The surface covered by the binder lay mainly on helices of CutA, a bacterial divalent-cation tolerance protein. It was a highly charged patch, rich in lysine, with glutamates along one helix and a few hydrophobic side chains between the charges. A 77-residue minibinder sat against it, presenting a four-stranded sheet and the adjoining loops. All structures and binding effects described here were predicted by models, and none should be taken as an experimental finding.

Target sequence: MKREKFIQITTASGSRKTLEKIAEVLVEKRLAACVQITGKANSVYRWEGDIERAKEYLCFIKTRKSLFGRVEKVIKKLHNYEVPEIIAFDMYACGKDYENWLEKELKR

Starting binder sequence: GLLEDARYRAWRDEDGDIQLLLIFGDEDDPLFAFFTIPEDGLDNEDAWSVVVDDDSPAVRRLARELARLALREYLSR

Structure prediction before any mutation:
């Protein structure tokens, strides 16, 4: 069984500016090789007993599994939500050239 | 590391505020500071908001010194 080395972390915010700040810091610190911000999504969720609806931008962060804690800290410092979405997904398979690029651009 | 390798990125957002990202400190593990500087508060540092990687007073002082230099350079362009 091959150990997953890379992950994608997702977060979301109604504030594109917030996600852009997170992206800039993560890439500059080499905590992410790439951050993609796309929008808008319609979020539907339950909060304090009510069903809420919001428009949000989605943020996809390509990074190394060992850097999750570092990425999480940056998100928490800059995110405008009290409880931001921070979910990691293993990269089950990754194209060879793309994987080489990830290795090159990320903090070891 | 003691070697400081400071750099910055700056831009105006859609509200006219300046977003200023500073990367400084050890090149292998640099710190960040992210300032939001209101257009009408360029000369009033109390109006600048900041998020700092390391929240120690020494790092905050250094970040503010670097921000003054970076802002002056950015505005001279």
């Amino acid at each position: 069984m091959k150990r997953e080395k890379f992950i994608q972390i997702t977060t979301a915010s109604g504030s594109r500016k917030t996600l852009e700040k997170i992206a800039e810091v993560l890439v500059e610190k080499r905590l992410a090789a790439c951050v993609q911000i796309t929008g808008k999504a319609n979020s539907v969720y339950r909060w304090e007993g009510d069903i809420e609806r919001a428009k949000e931008y989605l943020c996809f962060i390509k990074t190394r599994k060992s850097l999750f804690g570092r990425v999480e800290k940056v998100i928490k410092k800059l995110h405008n939500y009290e409880v931001p979405e921070i979910i990691a997904f293993d990269m089950y398979a990754c194209g060879k050239d793309y994987e080489n690029w990830l290795e090159k651009e990320l903090k070891r | 590391g003691l070697l400081e390798d400071a750099r910055y990125r700056a831009w105006r957002d859609e509200d006219g505020d300046i977003q200023l990202l500073l990367i400084f400190g050890d090149e292998d593990d640099p710190l960040f500071a992210f300032f939001t500087i209101p257009e009408d508060g360029l000369d009033n540092e109390d109006a600048w908001s900041v998020v700092v990687d390391d929240d120690s007073p020494a790092v905050r002082r250094l970040a503010r010194e670097l921000a003054r230099l970076a802002l002056r350079e950015y505005l001279s362009r």

In the starting model, the binder's first strand was largely polar: R7 and R9 formed salt bridges with the target's E28, R9 also paired with E24, and D13 and nearby D15 paired with K17. Binder residues L21, I23, F32, F34 and V51 made nonpolar contacts with the target's V25 and L78 and with the stems of surrounding charged residues. At the sheet's edge, V52 and D53 of the binder made backbone hydrogen bonds to the target's K77. Each step altered the running best and was compared with it.

Step 1 was P30S, in the binder loop leading into the third strand, and it was predicted to strengthen binding. Serine kept the backbone hydrogen bond that proline had made to the target's K29. Nearby, the binder's I23 came to rest against K29 and its F32 against K77, while the loop lost contacts with the target's R70 and K107. Removing the proline ring may have let the loop relax and the sheet settle, although this mixture of gains and losses offered no clear explanation. P30S was carried forward.

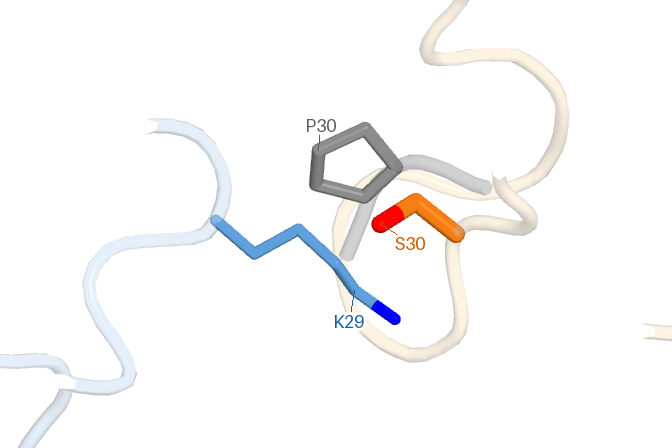
Close-up of P30S beside the target's K29, with the old side chain in gray, the new one in orange and the target in blue. The close-ups each come from a single predicted structure, whose polar contacts are dashed; a bond that most other predictions lack is treated as absent in the text.

Step 2, F32W on the binder's third strand, was expected to enhance affinity. Phenylalanine had lain against the target's V25, K77 and L78; tryptophan retained these and also reached K29 and V74. The larger ring probably filled the space between the helices more completely. Lysines make reasonable walls for such a site, because their long hydrocarbon stems can lie against an aromatic face while their charges remain in water. This variant became the running best.

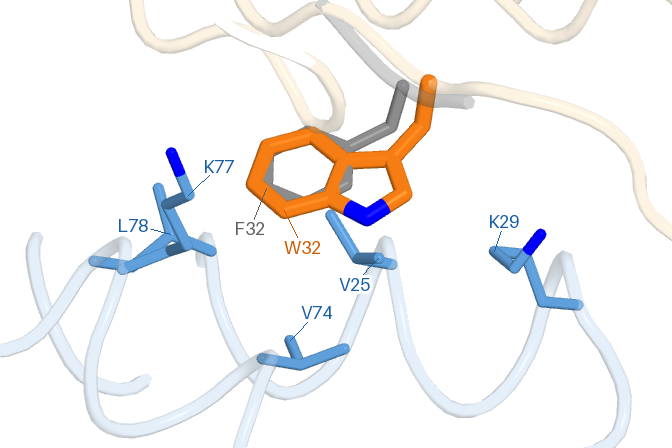
F32W among target residues V25, K29, V74, K77 and L78.

Step 3 introduced D53T just after the binder's fourth strand, and predicted affinity was much lower. Aspartate had made a backbone hydrogen bond to the target's K77, whereas threonine only grazed that residue. The replacement also removed a negative charge from a lysine-rich neighbourhood and placed a branched side chain next to the backbone, either of which could have contributed. Aspartate was retained.

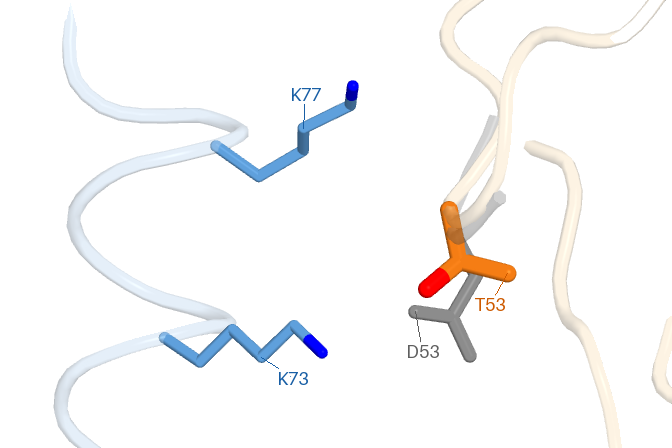
D53T with the target's K73 and K77.

In step 4, L21P on the binder's second strand was predicted to weaken binding severely. Leucine had covered the target's V25 and the stems of E24 and E28, but proline made no lasting contact with the target. Proline also lacks the amide hydrogen used in strand pairing, so it may have distorted the sheet as well as removing a central hydrophobic contact. The replacement was discarded.

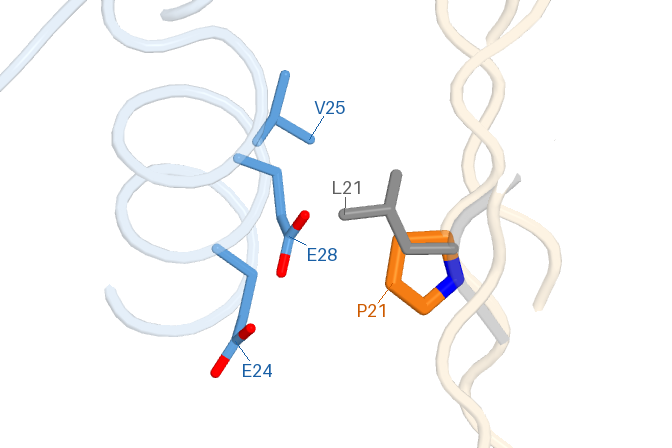
L21P opposite target residues E24, V25 and E28.

Step 5 combined F34Y+D53E, and the pair was predicted to be helpful. On the binder's third strand, tyrosine stayed against the target's K21 but gave up phenylalanine's contact with V25. Glutamate at position 53 lost the backbone hydrogen bond to the target's K77, and the binder's R7 lost one to the backbone of E28. These losses did not explain the gain, and neither replacement could be credited alone. Since glutamate and threonine both gave up the K77 bond, however, the contrast with step 3 suggested that keeping the negative charge mattered more than keeping that bond. Both replacements entered the running best.

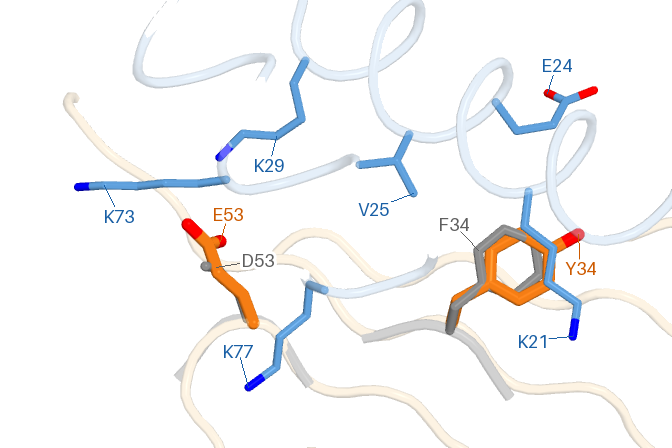
F34Y+D53E with target residues K21, E24, V25, K29, K73 and K77.

With I23T+Y34M, step 6 was expected to reduce affinity. On the binder's second strand, isoleucine had touched the target's E28 and K29, while the smaller, more polar threonine reached only E28. Methionine, like tyrosine, lay against the target's K21, and the binder's R7 ceased to pack against E28. Reduced nonpolar coverage at position 23 and the loss of a rigid ring at position 34 were both plausible causes, which this pair could not separate. Neither was kept.

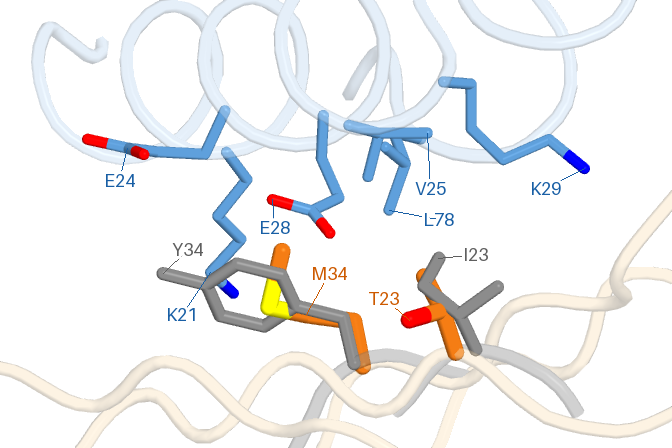
I23T+Y34M with target residues K21, E24, V25, E28, K29 and L78.

Step 7 tested L21K, which was predicted to be very harmful. The binder's leucine had rested on the target's E24, V25 and E28; with lysine, the complex could not be modelled reliably, so no new contacts could be assigned. The neighbouring glutamates might seem to invite a positive charge, but that charge would also have had to sit over V25, where shedding water would be costly. Together with step 4, this suggested a need for a hydrophobic residue compatible with a strand. Leucine stayed.

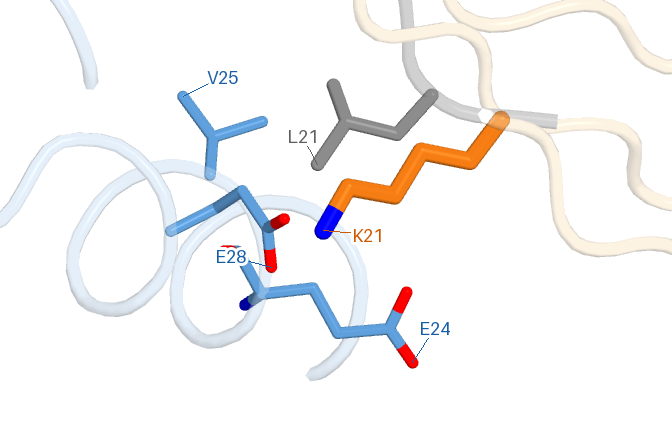
L21K and the target's E24, V25 and E28.

Step 8 paired I23L+S49T and left predicted affinity about the same. Leucine touched the target's E28 and K29 just as isoleucine had, and position 49, on the binder's fourth strand, had no persistent contact as either serine or threonine. The binder's D28 gained a backbone hydrogen bond to the target's K107, and D29 a salt bridge to K29. Against this, the binder lost R7's packing on E28, a hydrogen bond from S30 to K29 and the backbone bond from V52 to K77. The exchanges may have cancelled out, and the running best was unchanged.

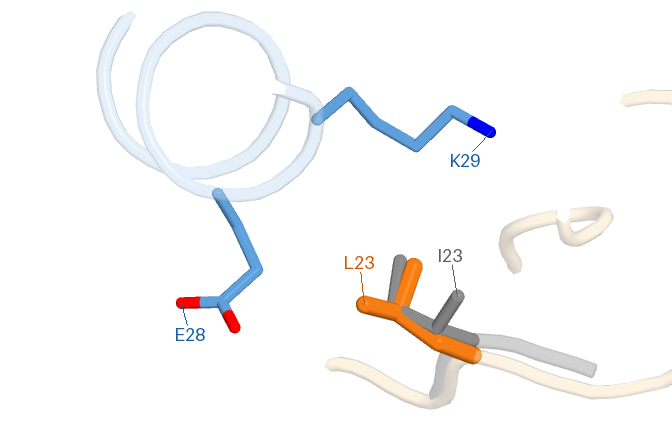
I23L beside the target's E28 and K29.

Step 9 made I23L alone, which was predicted to be harmless but no improvement. Leucine again covered the target's E28 and K29, and the shifts at the binder's R7, D28, D29 and S30 recurred, although V52 kept its bond. The position thus appeared to accept either of these equally sized hydrophobic side chains. Isoleucine remained in the running best.

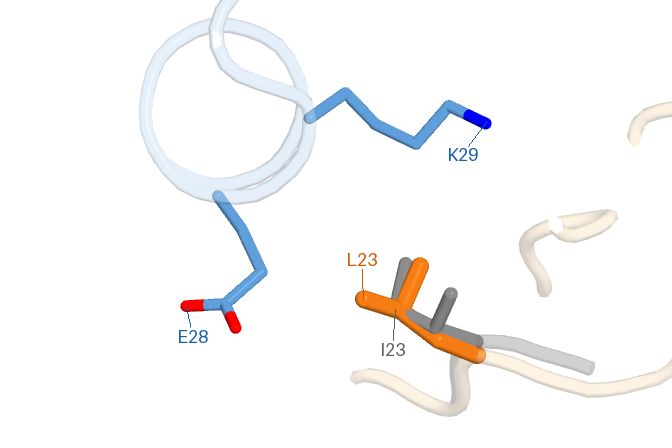
I23L as a single replacement, with target residues E28 and K29.

In step 10, I18V on the binder's second strand had no appreciable effect on predicted binding. Neither side chain made sustained contact with the target, and both are branched residues well suited to strands, so trimming a methyl group probably disturbed little. It was not adopted.

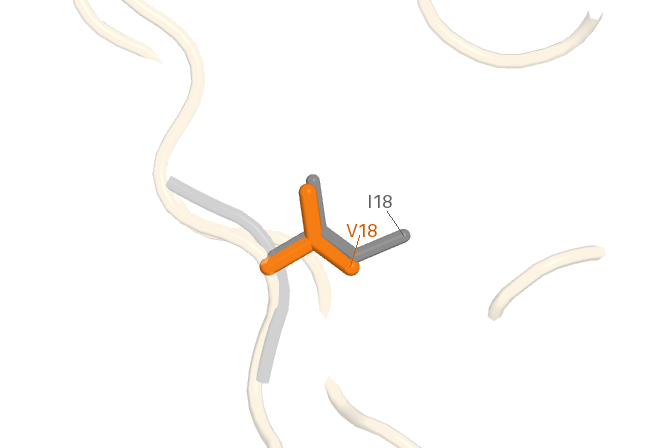
I18V, with no target residue close enough to be drawn.

Step 11 was W32Q, and it was expected to reduce affinity sharply. The binder's tryptophan had spanned the target's V25, K29, V74, K77 and L78, whereas the glutamine variant had no dependable modelled placement. A smaller, polar side chain would be a poor substitute for a broad ring over these valine and leucine surfaces, which suggested that position 32 anchored the complex. Tryptophan was retained.

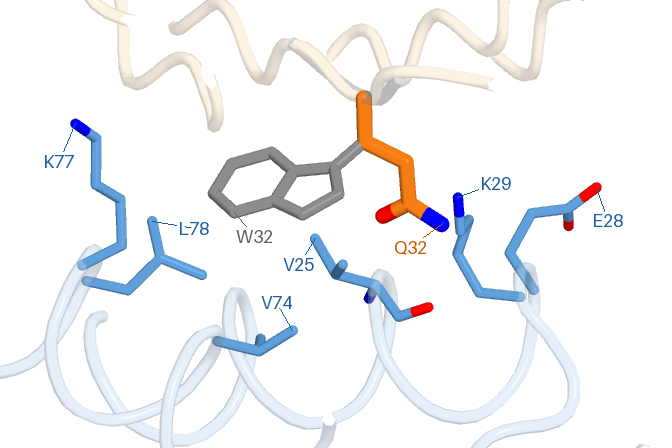
W32Q, laid onto the earlier design's pose, with target residues V25, E28, K29, V74, K77 and L78.

Step 12 brought D13Y+V52F, and predicted affinity was essentially unchanged. On the binder's first strand, tyrosine traded aspartate's salt bridge with the target's K17 for packing against K17 and E20 and a hydrogen bond to E20. Phenylalanine at position 52 preserved the bond to the target's K77, understandably for an interaction made by the backbone. The binder's D17 and D55 also gained salt bridges to K17 and K77, respectively. These new contacts brought no net predicted benefit, and the pair was set aside.

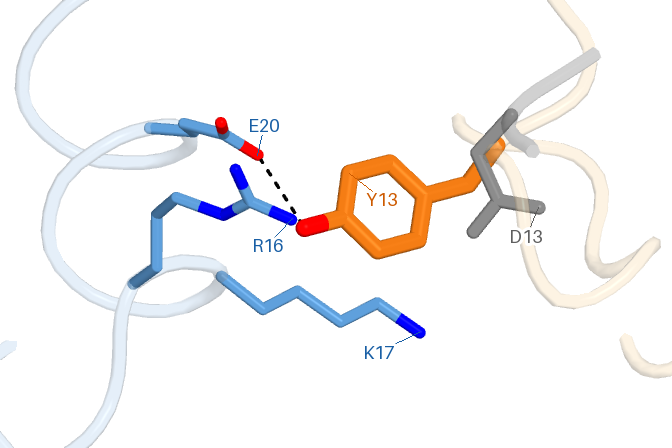
D13Y near the target's R16, K17 and E20.

Step 13 changed the binder's third strand with L31D+W32F+T36S, a combination predicted to weaken binding greatly. Leucine had brushed the target's K29, but aspartate made no lasting contact. Phenylalanine kept the target's V25, K77 and L78 while losing K29 and V74, and the binder's S30 lost a hydrogen bond to K29. Serine 36 gained a hydrogen bond to the target's K21, and the binder's E27 and E53 gained polar contacts with K107 and K29. Reversing step 2 probably accounted for part of the decline, and aspartate, a poor strand former, may have added to it. None of the three was kept.

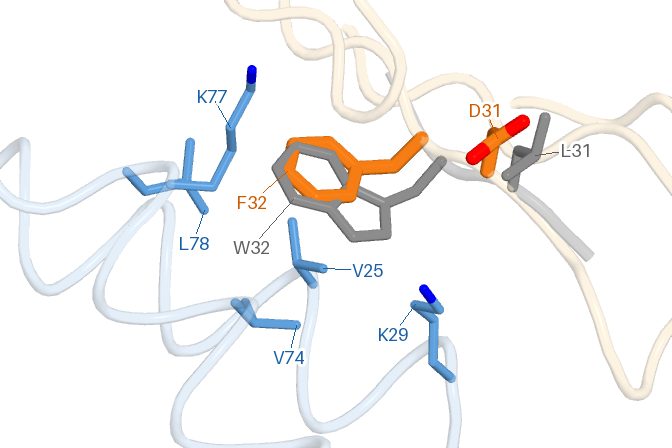
L31D and W32F with target residues V25, K29, V74, K77 and L78.

Step 14, E14R in the loop after the binder's first strand, was predicted to be neutral. Glutamate had formed a salt bridge with the target's R16, while arginine had no stable partner on the target. That even a charge reversal was tolerated suggested that this peripheral bridge contributed little, perhaps because water competed for both charges. Glutamate stayed.

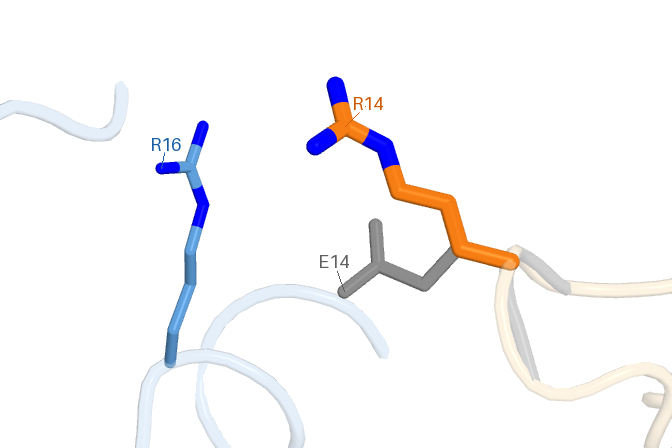
E14R next to the target's R16.

For step 15, I23L+S30E+R60Q, predicted affinity was higher. Leucine maintained the contacts with the target's E28 and K29. Glutamate 30 kept the backbone hydrogen bond to K29 but lost serine's additional one, and position 60, in the binder's helix, stayed clear of the target. New salt bridges joined the binder's D29 to K29 and its D55 to K77. Because I23L alone had been neutral, the gain probably involved the other replacements, both of which made the binder more negative towards a lysine-rich surface. Their separate contributions were unresolved, and all three were carried forward.

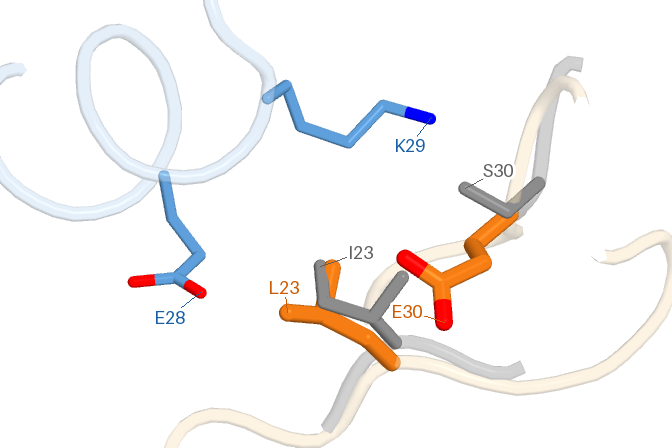
I23L and S30E with the target's E28 and K29.

Step 16 applied W32F+S49T+S56P and was predicted to be harmful. Phenylalanine lay against the target's V25, V74, K77 and L78 but lacked tryptophan's contact with K29. The salt bridge to K29 also passed from the binder's D29 to its E53. Binder position 49 only skimmed the target's K21 before and after, and loop position 56 made no persistent contact. The result agreed with the preference for tryptophan in step 2, though an effect of proline on the loop could not be excluded. The variant was rejected.

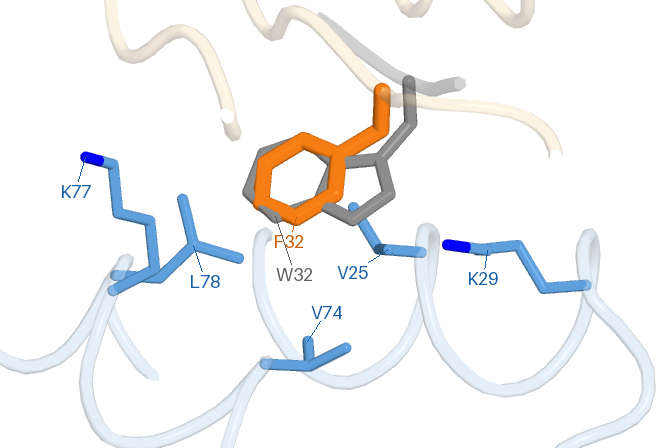
W32F among the target's V25, K29, V74, K77 and L78.

The best design overall was that of step 15, which differed from the start by I23L+P30E+F32W+F34Y+D53E+R60Q. Its predicted binding was much stronger than that of the starting design, and its interface was modelled with confidence.

Final binder sequence: GLLEDARYRAWRDEDGDIQLLLLFGDEDDELWAYFTIPEDGLDNEDAWSVVVEDDSPAVQRLARELARLALREYLSR

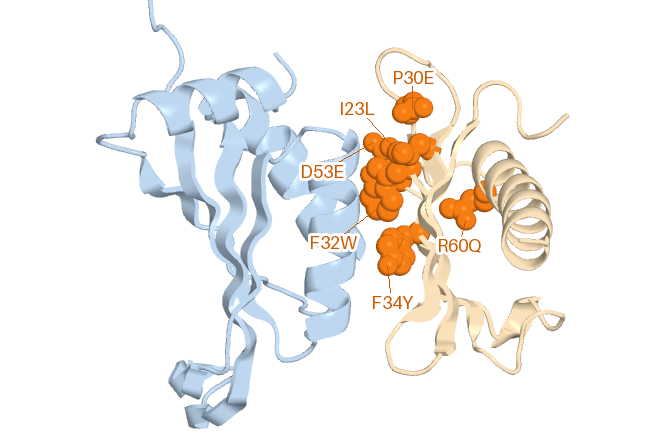
The whole final complex, with the target in pale blue, the binder in pale orange and the side chains that differ from the start as orange spheres.

Taken together, the predictions favored a hydrophobic centre surrounded by complementary charges. The centre depended most clearly on the binder's L21, over the target's V25 and the stems of E24 and E28, and on W32, between V25, K29, K77 and L78. Isoleucine or leucine suited binder position 23, tyrosine at 34 lay against the target's K21, and V51 covered K77 and L78. Around this centre, the best design offered R7 and R9 to the target's glutamates and acidic residues to its K17, K29, R70 and K77, with the evidence also pointing to an acidic residue at binder position 53. Binder positions 13, 14, 18 and 52 appeared tolerant of the replacements tried. The predictions argued against proline or lysine at position 21, a smaller or polar side chain at 32 and threonine at 53, and extra polar contacts at the rim did not appear to make up for a poorly filled centre.